Scientist: The target is human Neuralized-like protein 4 (NEURL4), possibly a single domain of it: TLEFLENHGKNILLSNGNRTATRVASYNQGIVVINQPLVPQLLVQVRIDFLNRQWTSSLVLGVITCAPERLNFPASACALKRAAWLLRGRGVFHNGLKICEKFGPNLDTCPEGTILGLRLDSSGGLHLHVNGVDQGVAVPDVPQPCHALVDLYGQCEQVTIVNP
The starting design is an 83-residue minibinder: SKEDLAKKLIELYKKALELVEKGASEEEIRKLLEEVVKIAEDLNDEYLIDFAKLALEEFEDGDLDLLRYYIELALEYAEELLE

A model of the two together, with the target as the first chain:
């Protein structure tokens, strides 16, 4: 069963059988990781449950390639350097660099109720799904094993893992 | 104004990179990076604040390569805000 891993950002409270993550303070310290690595047949989906529009930026999605169980998470996903490939706003980022200027929708404008999905294809490409629609390959060859990551950043205060 | 603050933040970041390349004193570089943090906080932009604090942290840890990375990321972001 897909759950958020017990090791998470300091401001996260897990509930609903560890399927719901809530950021209960500030705008950061909200990194959560899915407890199973991505494999080609696995679609990990989260629903945006609650947004606080006082912040200007919103959640970050991505994958992390180092073992997440004992990782000391930084305040934000952007500090994960070479361990992560991140979807932020409209861009794709790795190791602090924007590797794709514009991919998919702007995550900063996704409303409550949006379902965001991540999966690997058979070639190791990372796909983003938005409300069930495949947006294509965001990252062409992600090292495996990797785990799906959500940073409940800025506006994003709650997400829930949902079944495909 | 927010535009004036963003332009100053960009100017200070560029000066910090120049000082790093010249091997300027740590105190001079630290003061610049601390000023950038204050400007980022005055702009109240989460990413500018995060990048500024990460840059200062990596500078204090002695990791100049990561310092350069966070400064360059912050510059790209700040210039997009002015567009």
């Amino acid at each position: 069963t897909l759950e958020f891993l017990e090791n998470h950002g300091k401001n996260i409270l897990l509930s609903n059988g560890n399927r719901t993550a809530t950021r209960v303070a500030s705008y950061n310290q909200g990194i959560v990781v899915i407890n199973q690595p991505l494999v080609p047949q696995l679609l990990v989906q989260v629903r945006i449950d609650f947004l606080n529009r006082q912040w200007t930026s919103s959640l970050v999605l991505g994958v992390i390639t180092c073992a997440p169980e004992r990782l000391n998470f930084p305040a934000s996903a952007c500090a994960l350097k070479r361990a992560a490939w991140l979807l932020r706003g409209r861009g794709v980022f790795h190791n602090g660099l924007k590797i794709c200027e514009k991919f998919g929708p702007n995550l900063d404008t996704c409303p409550e109720g949006t379902i965001l999905g991540l999966r690997l294809d058979s070639s190791g490409g990372l796909h983003l799904h938005v409300n069930g629609v495949d947006q294509g390959v965001a990252v062409p060859d992600v090292p495996q094993p990797c785990h799906a990551l959500v940073d409940l950043y800025g506006q994003c205060e709650q997400v829930t893992i949902v079944n495909p | 104004s927010k535009e004036d603050l963003a332009k100053k933040l960009i100017e200070l970041y560029k000066k910090a990179l120049e000082l790093v390349e010249k091997g300027a004193s740590e105190e001079e570089i630290r003061k610049l990076l601390e000023e950038v943090v204050k400007i980022a906080e005055d702009l109240n932009d989460e990413y500018l604040i995060d990048f500024a604090k990460l840059a200062l942290e990596e500078f204090e840890d002695g990791d100049l390569d990561l310092l350069r990375y966070y400064i360059e990321l912050a510059l790209e972001y700040a210039e997009e805000l002015l567009e």
What is the site like?

Colleague: It includes target loop residues Y27, W55, T56, S57 and Y153, helical C78 and A79, nearby K81, and strand residues R88, L97 and K98. All structures and binding effects here are computed, not measured. The starting design has no reliable predicted placement on the target.

Scientist: Is the D42E/E46L variant an upgrade or a downgrade for binding?

Colleague: A large predicted upgrade, and it becomes the best design so far. In binder helix 3, L46 nestles against target Y27, W55 and Y153, while its backbone hydrogen-bonds to T56 and Y153. Binder E42, in helix 2, makes no lasting contact. Leucine probably suits that aromatic patch better than charged glutamate, though the edits aren't separated.

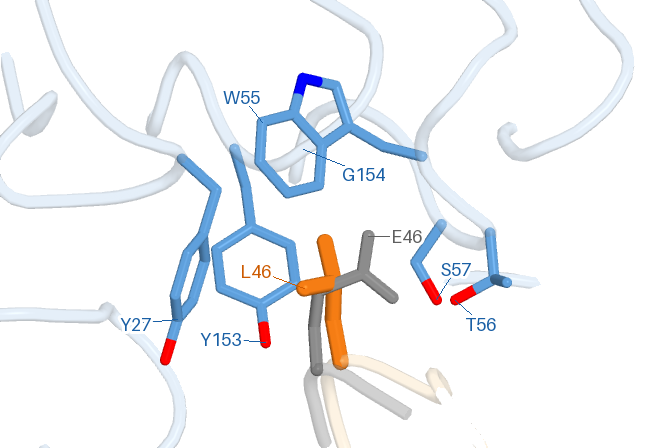
Binder edit E46L beside target Y27, W55 and Y153, with the old side chain gray, the new one orange and target residues blue. Here and below, any dashes link polar atoms that lie close in one sampled model; the description keeps to bonds found in a majority of the models.

Scientist: Does F51Y weaken or strengthen the grip?

Colleague: Neither, the predicted grip is essentially unchanged, so F51 stays. This helix 3 phenylalanine rests on target C78, whereas tyrosine's hydroxyl lets it hydrogen-bond to target R88. Elsewhere, binder E58 gains a salt bridge to target K81, but packing against K81 and Y153 is lost. The gains and losses may cancel.

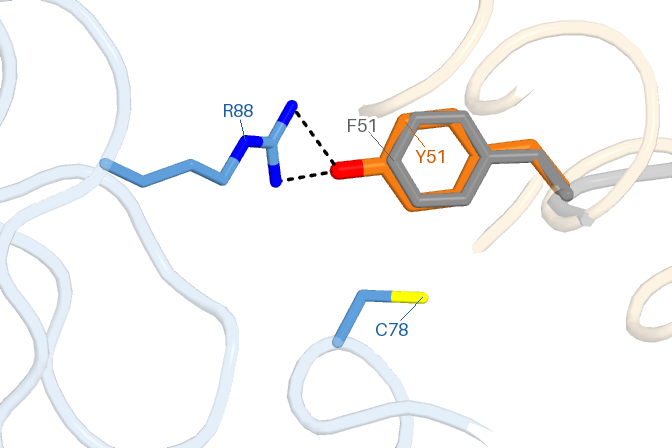
Binder edit F51Y beside target C78 and R88.

Scientist: Does Y47K reduce how well the binder holds on?

Colleague: Yes, the predicted hold is greatly reduced, so Y47 stays. From helix 3, the tyrosine lies against target S57, C78, R88 and Y153; with lysine, the binder can't be placed reliably. Losing the broad ring and bringing a positive charge near R88 could both contribute.

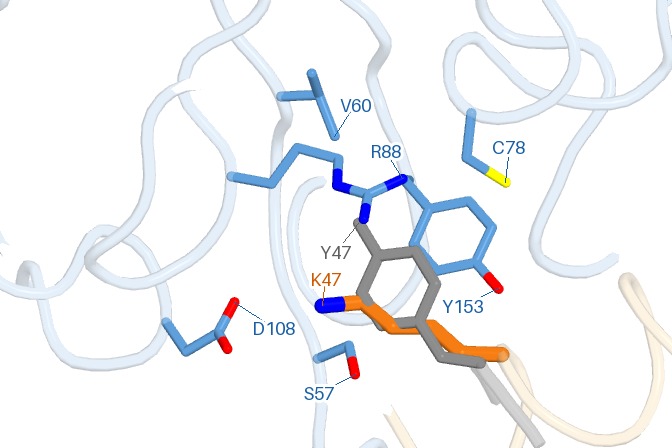
Binder edit Y47K among target S57, C78, R88 and Y153.

Scientist: Is E72K a step up or down?

Colleague: A step up in predicted binding, and it is carried forward. Neither side chain at this helix 4 position touches the target consistently. Binder E76 loses a salt bridge to target K98 but also escapes the like charge of target E101, and binder L54 loses its packing on target A79. These shifts don't clearly explain the gain.

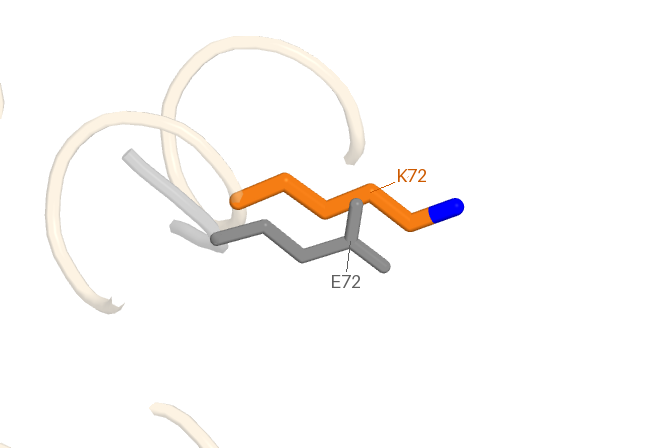
Binder edit E72K, with no target residue close enough to draw.

Scientist: Does N44G/F51Y/L66D loosen or tighten the grip?

Colleague: It tightens the modelled grip, and all three edits are kept. In helix 4, D66 forms a salt bridge with target K81, where leucine only packed. Binder Y51 retains contact with target C78 and hydrogen-bonds to R88, while loop residue 44 still just grazes target T56. Binder L54 regains target A79, and binder E58 and Y70 engage K81. Charge pairing around that lysine plausibly helps, but no edit can take sole credit, and F51Y alone was neutral earlier.

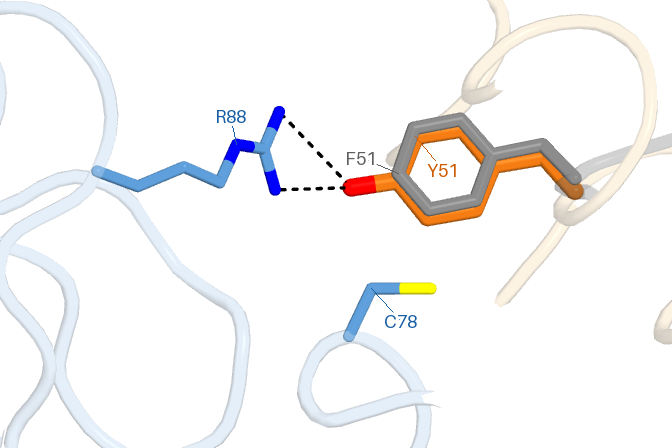
Binder edit F51Y with target C78 and R88.

Scientist: Does L54I/D61R/E76Q lessen the hold?

Colleague: Yes, the predicted hold slips slightly, so the variant is set aside. In helix 3, I54 only brushes target A79, where leucine packed, perhaps because isoleucine branches closer to the backbone. Binder position 61 remains out of steady contact, and Q76 skims target L97. Binder Y70 gains a hydrogen bond to the A79 backbone, while E58 loses its bridge to target K81. The cost can't be assigned to one edit.

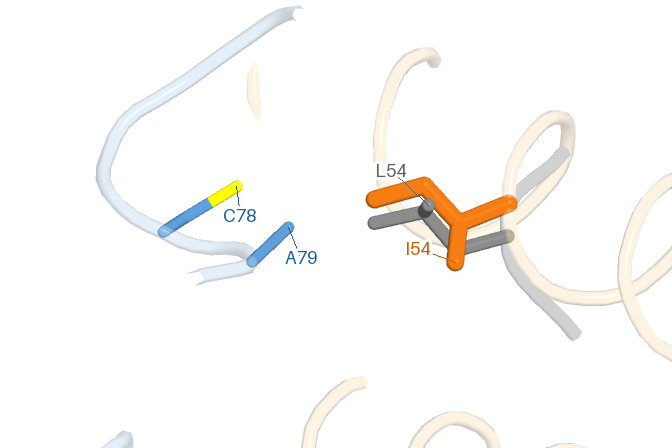
Binder edit L54I beside target C78 and A79.

Scientist: Is L46E/D61R an upgrade or a downgrade?

Colleague: A large predicted downgrade, so neither edit is kept. Binder E46 still lies against target Y27, W55 and Y153, and even makes new hydrogen bonds to T56 and S57. Binder R61 has no stable contact, and E58 again loses target K81. Since the previous variant carried D61R at little cost, L46E is the likelier cause: hydrogen bonds may not repay stripping water from a carboxylate among aromatic rings.

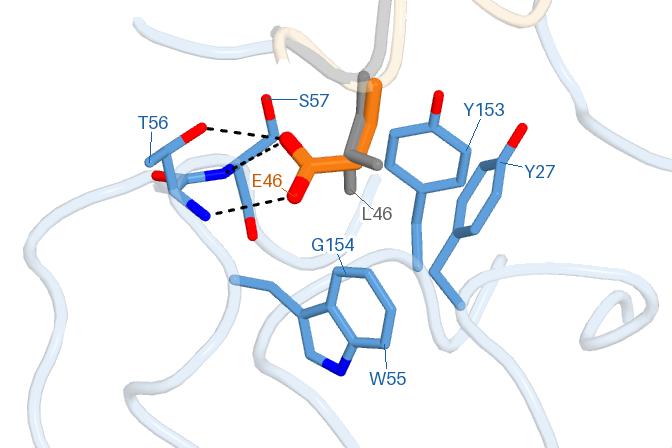
Binder edit L46E among target Y27, W55, T56, S57 and Y153.

Scientist: Does V20L/D61R/E76M weaken or strengthen the grip?

Colleague: It strengthens the predicted grip slightly, giving the best design so far. These positions, in helices 1, 3 and 4, have no persistent target contact before or after, and binder Y70 stops leaning on target K81. The contacts leave this gain unexplained.

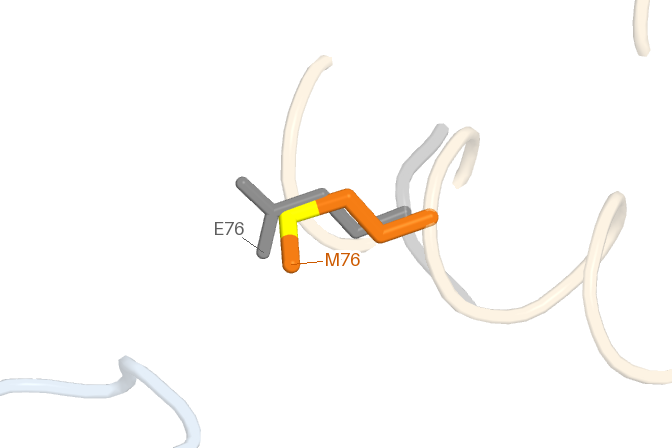
Binder edit E76M, with no target residue near enough to show.

Scientist: Does G44S reduce the hold?

Colleague: Yes, the computed hold is reduced, so G44 stays. Either loop residue only grazes target T56. Binder Y69 loses its hydrogen bond to the backbone of target N95, despite added packing on target C78, K81 and L97. Glycine may allow a turn that is harder for residues with side chains, but that is an inference.

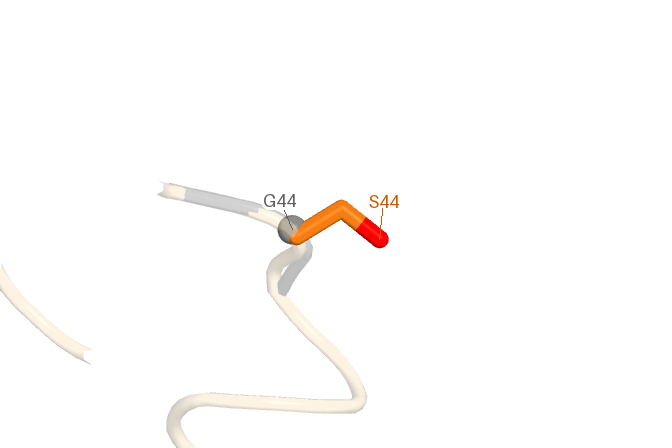
Binder edit G44S, with no target residue within drawing range.

Scientist: Is L43S/M76L/E79K an upgrade or a downgrade?

Colleague: Neither; it is a predicted sideways move and isn't adopted. Position 43 in helix 2 and position 79 in helix 4 stay off the interface, while L76 lightly touches target L97, unlike methionine. Binder D50 and L73 gain packing on target C78 and L97, respectively, without evident benefit.

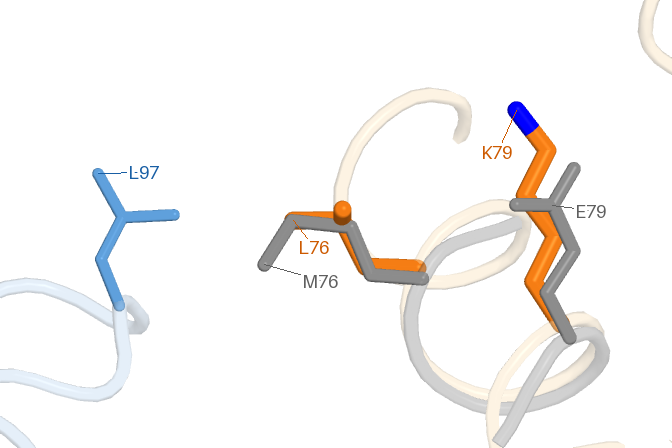
Binder edits M76L/E79K with target L97.

Scientist: Does L20V/M76L/E79K loosen or tighten the grip?

Colleague: It tightens the predicted grip a little, and the edits are carried forward. Binder L76 again brushes target L97, while K79 and the restored V20 have no regular target partner. This variant differs from the previous one only at binder positions 20 and 43, both outside the interface, so direct contacts don't account for its edge.

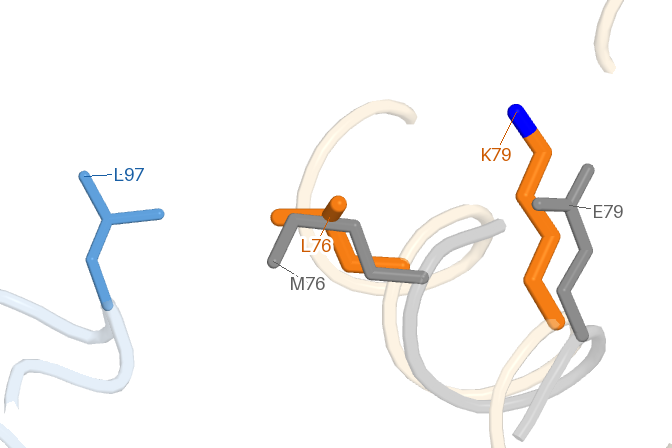
Binder edits M76L/E79K beside target L97.

Scientist: Does E42K/L43S reduce the hold?

Colleague: No, the predicted hold is about the same, and the best design so far stands. Neither helix 2 position engages the target before or after, which may be why both a charge reversal and a smaller, polar side chain are tolerated.

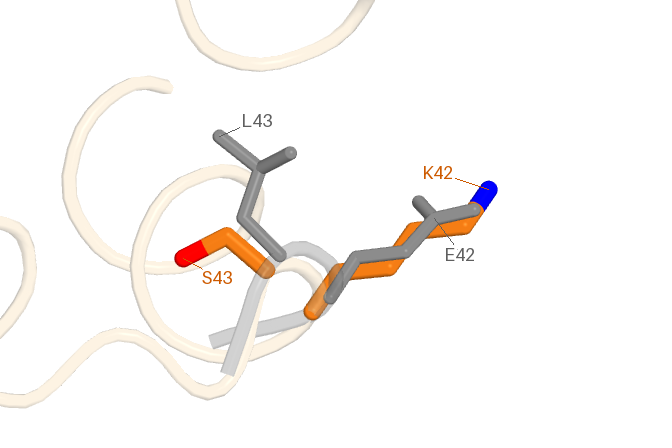
Binder edits E42K/L43S, with no target residue close enough to draw.

Scientist: Is E41K/E42Q/L43S a step up or down?

Colleague: A sideways step in the predictions, so it isn't kept. These edits make helix 2 less negative, but neither the old nor the new side chains settle against the target.

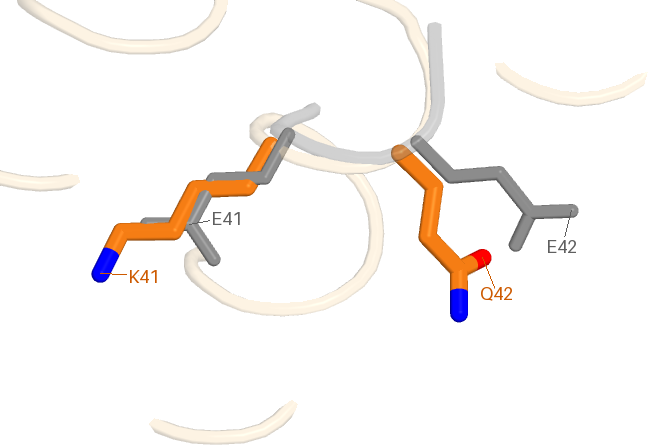
Binder edits E41K/E42Q, with no target residue near enough to show.

Scientist: Does E42K/L43T/E83K weaken or strengthen the grip?

Colleague: Neither, the modelled grip hardly changes, and the edits are left behind. All three positions, including 83 at the chain's end, remain without steady contacts. Binder Y69 gains a hydrogen bond to the backbone of target G96, while binder E80 loses its salt bridge to target K98, possibly an even trade.

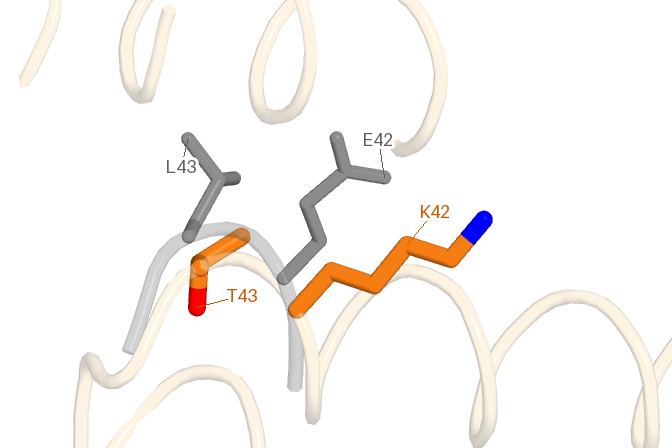
Binder edits E42K/L43T, with no target residue within drawing range.

Scientist: Does L46I lessen the hold?

Colleague: No, the expected hold is essentially unaffected, and L46 stays. Isoleucine preserves the packing on target Y27, W55 and Y153 and the backbone hydrogen bonds. It also meets target S57, and binder D50 gains a hydrogen bond to target N28. The patch seems to accept either hydrophobic shape.

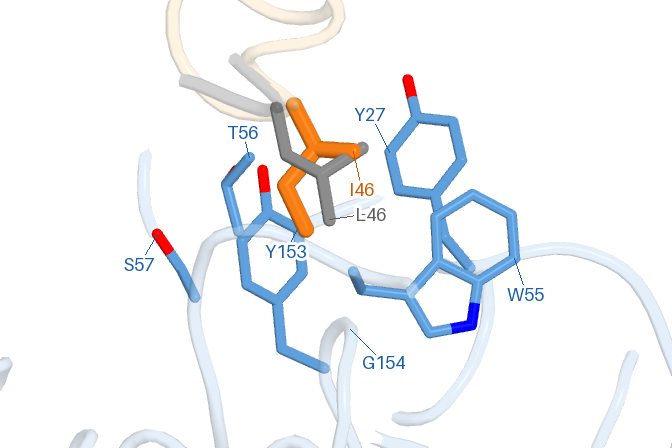
Binder edit L46I among target Y27, W55, S57 and Y153.

Scientist: Is D66E an upgrade or a downgrade?

Colleague: Neither; predicted binding is about level, so D66 remains. Both acids form a salt bridge with target K81, suggesting that charge matters more than length here. Binder D50 loses its packing on target Y153 at no apparent cost.

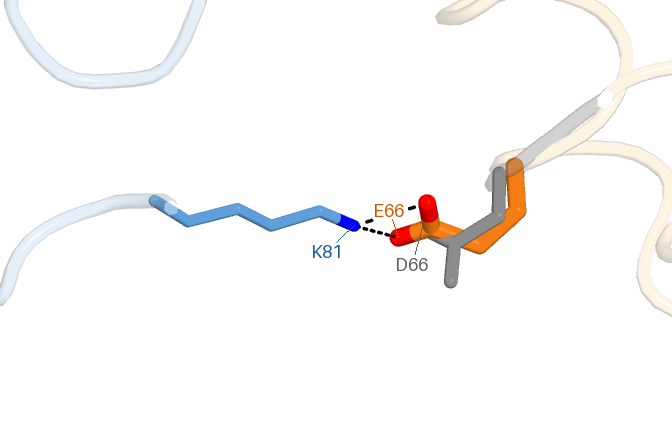
Binder edit D66E beside target K81.

Scientist: Which design is best overall?

Colleague: The one reached with L20V/M76L/E79K, which has a confidently modelled interface and far better predicted binding than the start. In total it carries D42E/N44G/E46L/F51Y/D61R/L66D/E72K/E76L/E79K.
Its sequence is: SKEDLAKKLIELYKKALELVEKGASEEEIRKLLEEVVKIAEELGDLYLIDYAKLALEEFERGDLDDLRYYIKLALLYAKELLE

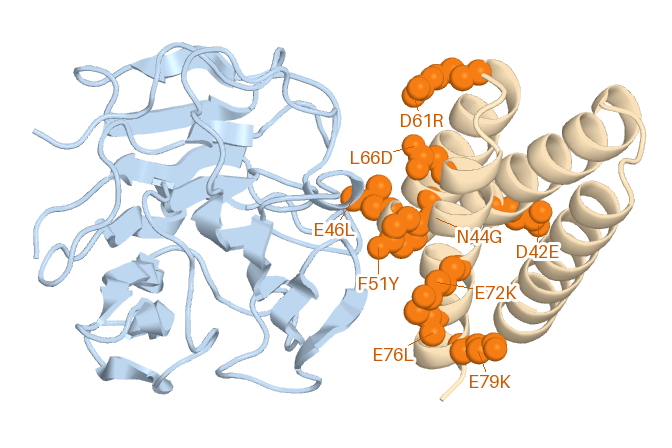
The whole final complex, with the target pale blue, the binder pale orange and side chains that differ from the start as orange spheres.

Scientist: What does this target want from a binder?

Colleague: The predictions favor an interface carried by helices 3 and 4. In helix 3, they favor leucine or isoleucine at 46 against target Y27, W55 and Y153, and tyrosine at 47 against target S57, C78, R88 and Y153. Alongside, binder D50 hydrogen-bonds to target Y27, S76 and Y153, though it is never varied. An aromatic ring at 51 covers target C78, and leucine at 54 meets target A79.

In helix 4, either acid at 66 pairs with target K81. Binder Y69 contacts target K81 and N95, binder L73 rests on target G96 and L97, and binder E80 pairs with target K98 despite nearby E101; these three are also unvaried. Glycine is favored over serine at binder position 44, while positions 41 to 43 tolerate change. The predictions argue most strongly against lysine at 47 and, from combined edits, glutamate at 46, even when it adds hydrogen bonds.